The target was an HPt domain-containing protein from Nitrosopumilus.

Target sequence: MSDEFIAVATQEVTDDINSIENILKLCVNDADVFQNASKFQKHTHKIKGLAPMMGKEPLGDLSASLDDLFKKIIDGQQIEGVFDLILDSIPHMKKSMNEIDYDFSQIDERIRQL

Starting nanobody (VHH), numbered sequentially along the chain: EVQLVESGGGLVQPGGSLTLSCAASGFTYDILRTAWYRQAPGKKRELVAGIWDDGFTRYMDSVKGRFTISRDNAKNSVYLQMNSLRAEDTAVYYCATRLMKGNLIFWVWGQGTLVTVSS

Co-folded model of the target and the binder:
Amino acid sequence: MSDEFIAVATQEVTDDINSIENILKLCVNDADVFQNASKFQKHTHKIKGLAPMMGKEPLGDLSASLDDLFKKIIDGQQIEGVFDLILDSIPHMKKSMNEIDYDFSQIDERIRQL
Amino acid sequence: EVQLVESGGGLVQPGGSLTLSCAASGFTYDILRTAWYRQAPGKKRELVAGIWDDGFTRYMDSVKGRFTISRDNAKNSVYLQMNSLRAEDTAVYYCATRLMKGNLIFWVWGQGTLVTVSS
Repeated sequence: MSDEFIAVATQEVTDDINSIENILKLCVNDADVFQNASKFQKHTHKIKGLAPMMGKEPLGDLSASLDDLFKKIIDGQQIEGVFDLILDSIPHMKKSMNEIDYDFSQIDERIRQL
Repeated sequence: EVQLVESGGGLVQPGGSLTLSCAASGFTYDILRTAWYRQAPGKKRELVAGIWDDGFTRYMDSVKGRFTISRDNAKNSVYLQMNSLRAEDTAVYYCATRLMKGNLIFWVWGQGTLVTVSS
């Protein structure tokens, strides 16, 4: 991948993480997340695709799990605890942009338990 | 060790005002968000107001225009100004801070302060 592609992809992933945070800031509970699930899913879908191409495979894997979760919510599932999950995922996602092989195991385990 | 101490609760008449304070000590962690929660007897704990590390604030609909959350970084304190209080605001109010140390994220909760709105 060219250095120019990596720079553009890095900026786009950063923007998507910030967009997830901004959507969440307008929410106060799980029901608000349900109402906005498609907005969240648009960003997790983009990160799922771009992060592996930047060498951020763990972020890509987490985003795929979140993307699947939002697809279930869009399909009508009411998943209790999703607000806190997104709240906690955001700082991990931001930190992962600056680390190789970031450890998402705490968040992965929480997703499995939902 | 991080500690949160709430103060300012008490008995107040409907239409009255109270200021809650949350003083924080022992910080060696990144603060992600500080929020006030409340719990009335027999009800689930609910978010009242939150303030993010960049200063963004969010309120539950029933308190918008009446309550104001603010932060004083010099005093390591977060405040909840409560105006035009109603009987349904009666609850134990908790200050909570979401912290990050390394890859660990956790809540620290205060012990709560009781607000009673009664004539």

All structures here were computer models, and the binding outcomes were predicted from them, not measured.

The first step, L32F in CDR1, was predicted to be strongly beneficial. Leucine had rested against target P91, and phenylalanine reached target L87 as well, probably covering this nonpolar patch more fully. Binder W52 also gained contact with target E21 and L24, and binder R98 with target D84. The F32 design became the incumbent.

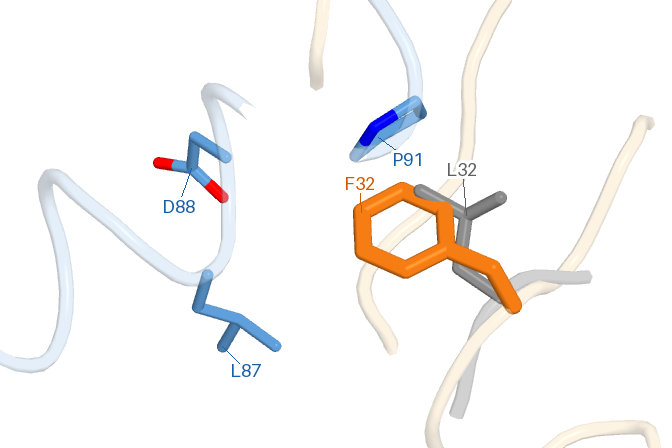
L32F beside target L87, D88 and P91, with the old side chain in gray, the new one in orange and target residues in blue. Throughout, dashed lines are the polar contacts of just the one model drawn; the text follows the consensus of the predictions, so the two can differ.

Step 2, I105V in CDR3, was inferior to the incumbent by the score. Valine, one carbon smaller, kept the packing against target D88 and H92 and the backbone hydrogen bond to Q106, but no longer reached P91. Binder W52 lost target L24, while binder W107 picked up target L87. Reduced nonpolar contact may have been the cost, and I105 stayed.

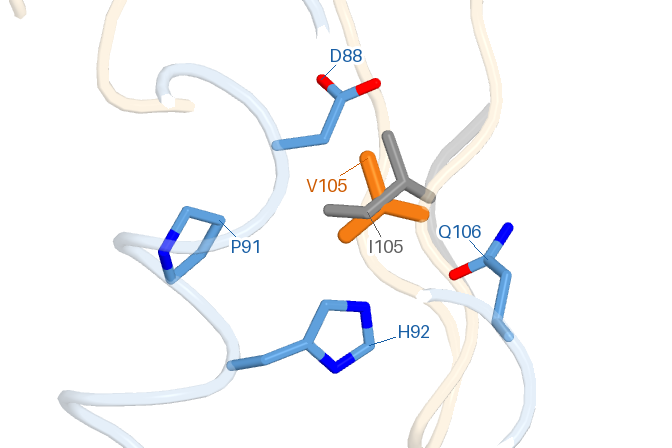
I105V with target D88, P91, H92 and Q106.

In step 3, R33Y in CDR1 was far superior by the score and was carried forward. Arginine had lain against target F83 and L87, whereas tyrosine touched only L87. An aromatic ring plausibly suited this hydrophobic surface better than a charged side chain. The gain may also have come through CDR3, where L104 now met target Q106, and W107 met target D84 and hydrogen-bonded to target D88.

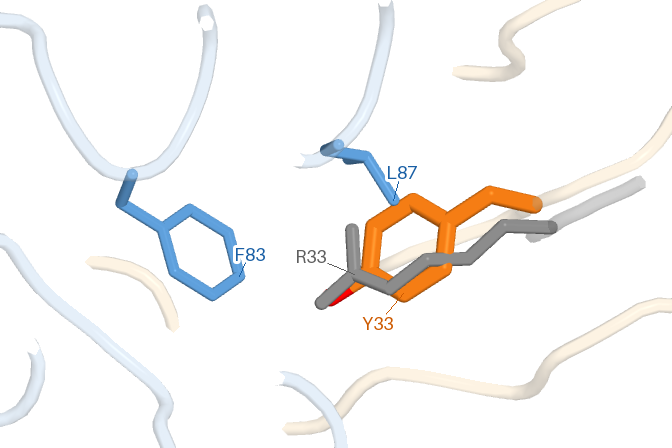
R33Y next to target F83 and L87.

Step 4 combined R98F, N103H and L104D in CDR3 and was predicted to be strongly deleterious. In the incumbent, R98 formed salt bridges with target D84 and D88, N103 hydrogen-bonded to target Y102, and L104 touched target Q106. The variant could not be placed reliably on the target and was dropped. Removing a positive charge and adding a negative one near an acidic surface was a plausible cause, but no edit was isolated.

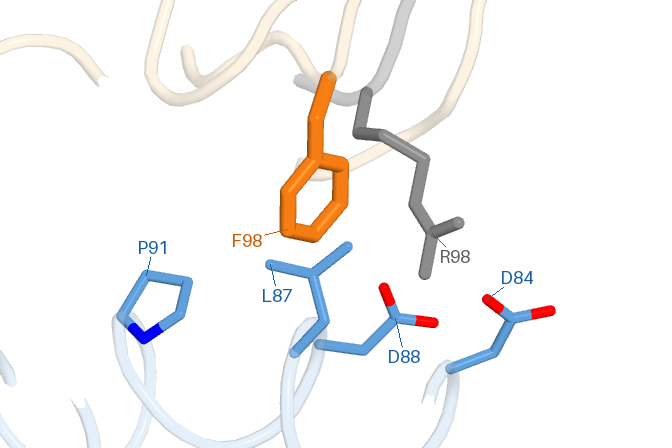
R98F among target D84, L87, D88 and P91.

W52L in CDR2, with L104A and I105L in CDR3, made step 5 far inferior by the score. The broad ring of W52 had spanned target E21, L24, K25 and L87, while the two CDR3 residues had covered target D88, H92 and Q106 between them. Losing the ring may have mattered, but the model gave no dependable arrangement to examine, and all three edits were discarded.

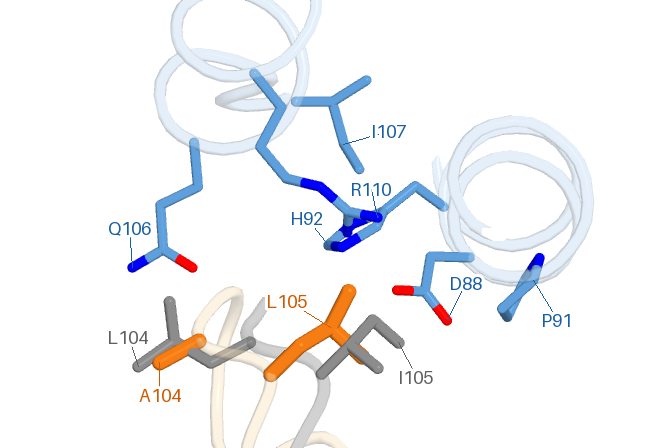
I105L and L104A near target D88, P91, H92, Q106, I107 and R110.

Step 6 brought together W52R, N103L and W107H, a set predicted to be highly deleterious. It replaced two tryptophans that contacted the target and removed the amide through which binder N103 could hydrogen-bond to target Y102. The resulting complex was too uncertain to divide the blame, and the incumbent stood.

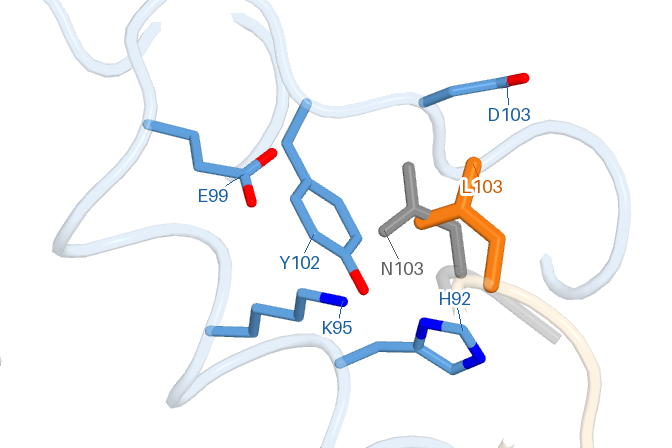
N103L with target H92, K95, E99, Y102 and D103.

Step 7 repeated I105V, now alongside Y33, and was far inferior by the score. Valine still touched target D88 and H92, but the backbone hydrogen bond to Q106 disappeared. Binder R98 lost its salt bridge to target D84, binder L104 left target Q106, and binder W107 traded target D84 for L87. The small deletion seemed to unsettle much of CDR3 in this background, and it was not kept.

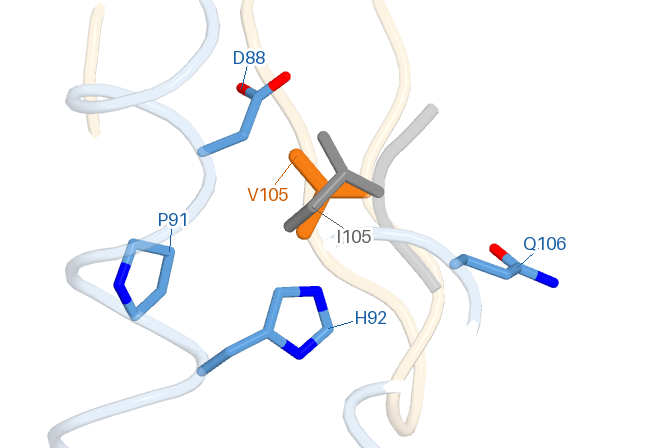
I105V in the Y33 design, with target D88, P91, H92 and Q106.

The CDR2 edit R58Y, in step 8, was predicted to be strongly deleterious and was rejected. Arginine had hydrogen-bonded to the backbone of target L26 and leaned on L26 and V28. With tyrosine, no trustworthy binding mode emerged. A rigid, bulky ring may have fitted poorly at this helix end.

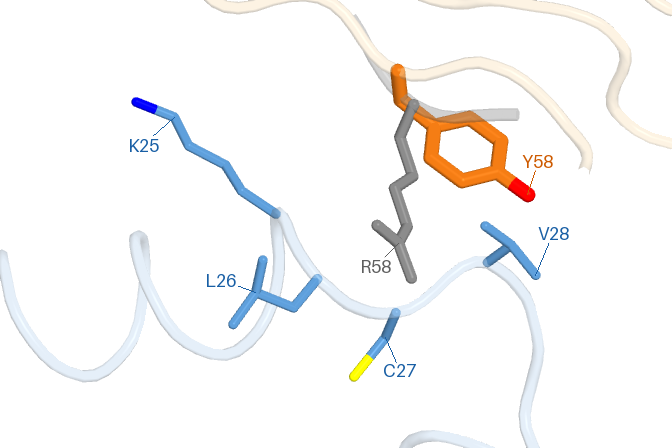
R58Y facing target K25, L26, C27 and V28.

Step 9, Y29S in CDR1, was predicted to be neutral. Neither residue made a consistent contact with the target, which probably explained why so large a change in size mattered so little. The incumbent kept Y29.

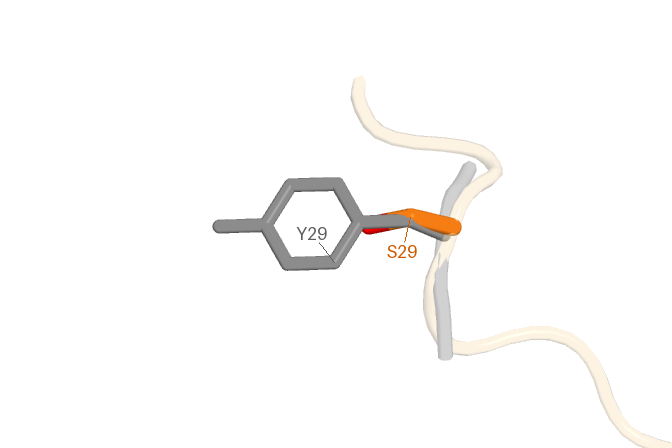
Y29S, with no target residue close enough to be drawn.

L104V left step 10 about level with the incumbent by the score. Leucine had packed against target Q106, whereas the shorter valine only grazed Q106 and H92. That CDR3 contact appeared to contribute little, and the edit was not adopted.

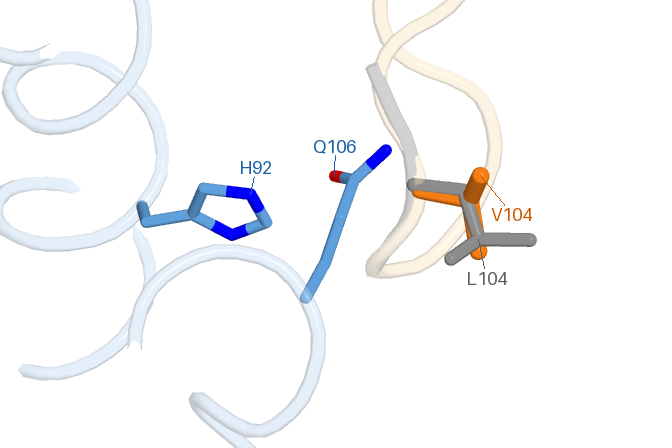
L104V beside target H92 and Q106.

In step 11, R58L was far inferior by the score and was set aside. Leucine kept contact with target V28 but lost both the packing and the hydrogen bond at target L26. Binder W107 also lost its hydrogen bond to target D88. Together with the tyrosine result, this suggested that bulky, largely nonpolar side chains suited the exposed target backbone poorly.

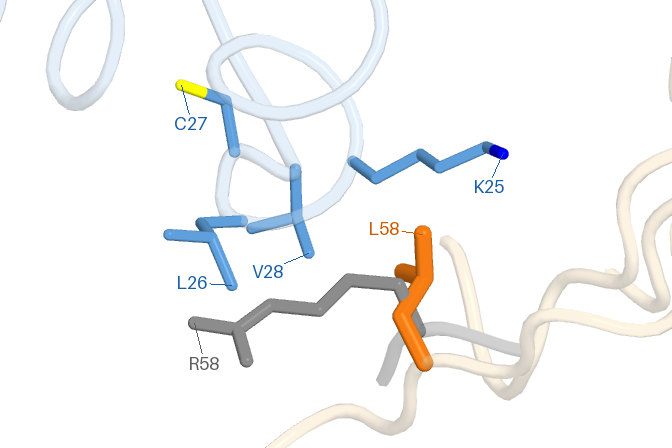
R58L near target K25, L26, C27 and V28.

Step 12 joined R58S, L104I and W107Y and was predicted to be beneficial, so all three entered the incumbent. Serine gave up the hydrogen bond to target L26 and merely brushed target K25, C27 and V28. Binder I104 touched target Q106 as leucine had. Binder Y107 lacked tryptophan's packing against target D84 but hydrogen-bonded to both target D88 and R110, a pairing suited to a hydroxyl that can donate and accept. This step alone could not assign the credit.

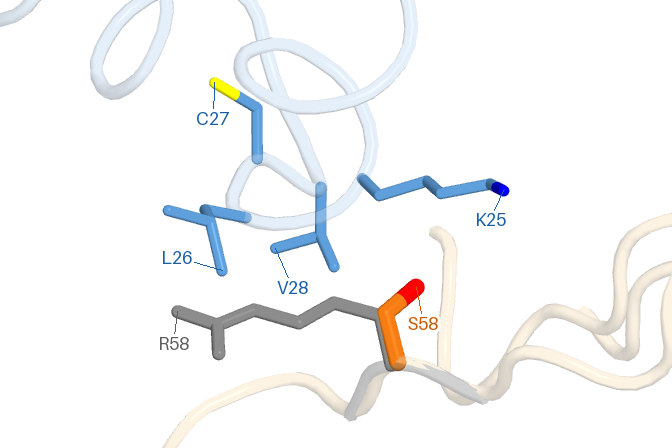
R58S with target K25, L26, C27 and V28.

I105V returned in step 13 and was predicted to be neutral. Valine lost target H92 but retained D88 and the backbone hydrogen bond to Q106. Unlike in the earlier attempts, no contacts were lost elsewhere, so the cost of this edit seemed to depend on how the surrounding interface responded. I105 remained.

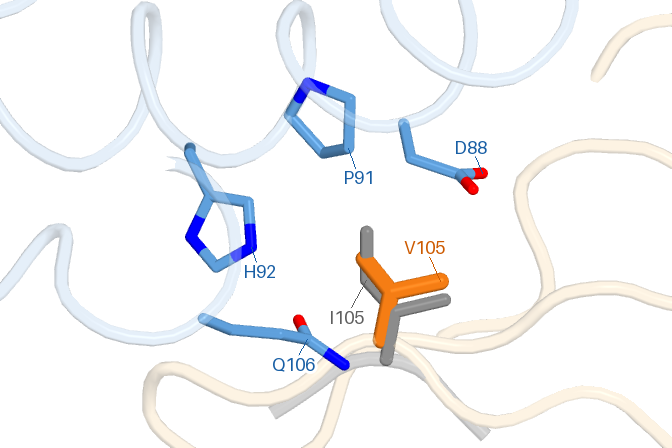
I105V in the Y107 design, with target D88, P91, H92 and Q106.

Step 14, the reversion S58R, was inferior by the score. Arginine restored the hydrogen bond to the backbone of target L26 and the packing against L26 and V28, so the contacts did not explain the result. The comparison did isolate serine as preferable in this background, and it stayed. Confining a long, charged side chain near target K25 may have cost more than its contacts returned.

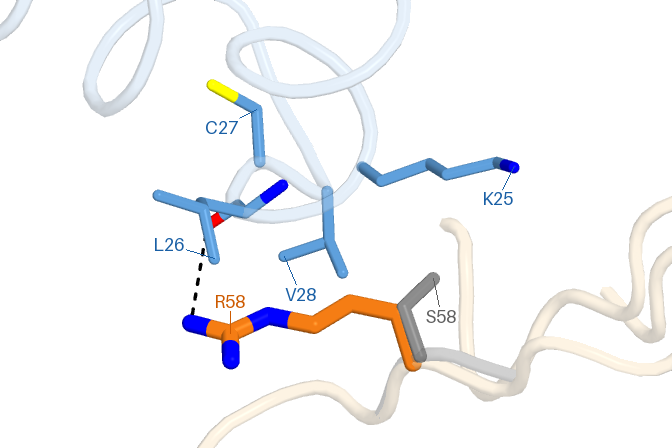
S58R beside target K25, L26, C27 and V28.

F56L in CDR2 was predicted to be deleterious in step 15. Both side chains lay against target K25, so no lost partner accounted for the difference. A flat ring may have covered the hydrocarbon stem of the lysine better or interacted with its charge. F56 was retained.

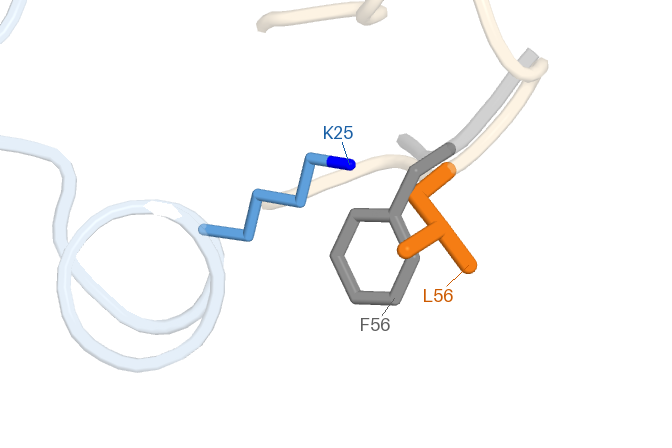
F56L against target K25.

By the score, I104V in step 16 was about equal to the incumbent, which stayed unchanged. Packing against target Q106 gave way to glancing contact with H92 and Q106, and binder Y107 lost its hydrogen bond to target R110. Neither interaction therefore looked essential.

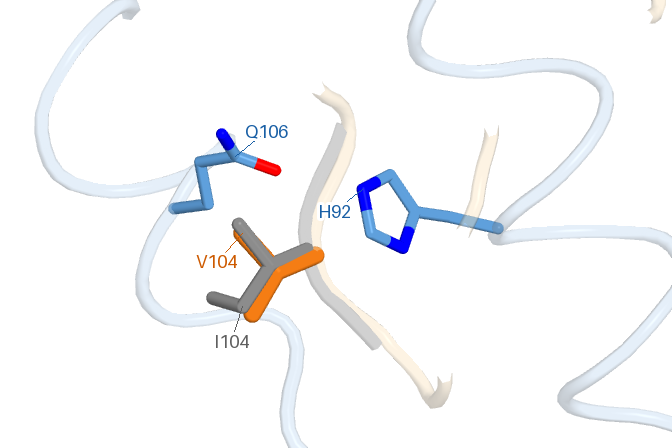
I104V near target H92 and Q106.

Step 17, N103G in CDR3, was predicted to be neutral and was not carried forward. Asparagine had rested on target Y102 and hydrogen-bonded to the backbone and side chain of target D103. Glycine only skimmed target H92, K95, Y102 and Q106, while binder S58 gained a hydrogen bond to the backbone of target K25. The lost bonds may have been worth little, or may have been offset.

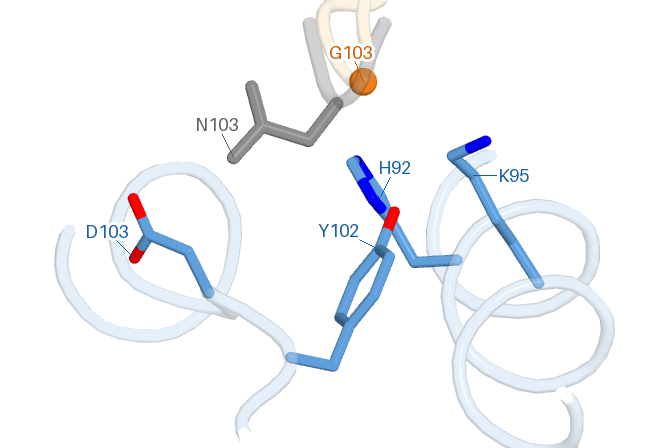
N103G among target H92, K95, Y102 and D103.

The best design overall came from step 12 and carried L32F, R33Y, R58S, L104I and W107Y. It was far superior to the starting nanobody by the score, and its interface was modeled with confidence.

Final sequence: EVQLVESGGGLVQPGGSLTLSCAASGFTYDIFYTAWYRQAPGKKRELVAGIWDDGFTSYMDSVKGRFTISRDNAKNSVYLQMNSLRAEDTAVYYCATRLMKGNIIFYVWGQGTLVTVSS

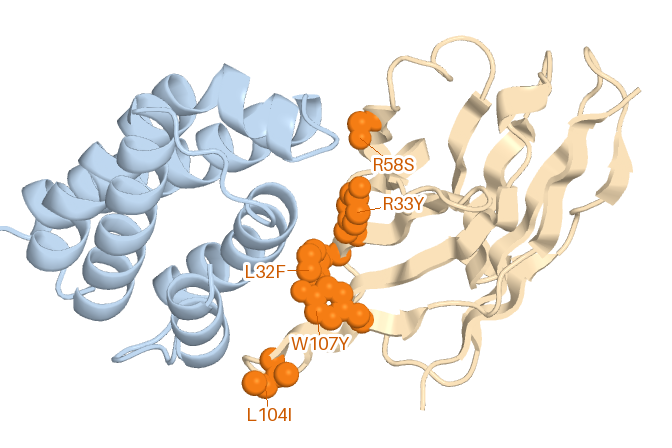
The whole final complex, with the target in pale blue, the binder in pale orange and side chains that differ from the start as orange spheres.

Against this target, the predictions most clearly favored aromatic residues at binder positions 32 and 33, over the nonpolar patch around target L87 and P91. At target K25 they preferred binder F56 to leucine, alongside the ring of binder W52 and a salt bridge from binder D54, which was never varied. Target D84 and D88 were met by the positive charge of binder R98, with binder Y107 adding a hydrogen bond to D88. Positions 52, 98 and 107 changed only in combinations, so their individual roles remained inferences.

Elsewhere on the binder, the predictions favored a small polar serine at 58, and isoleucine was the safer choice at 105. Positions 29, 103 and 104 tolerated smaller side chains. The changes to avoid were tyrosine or leucine at 58 and, more tentatively, removing the ring at 52 or the charge at 98.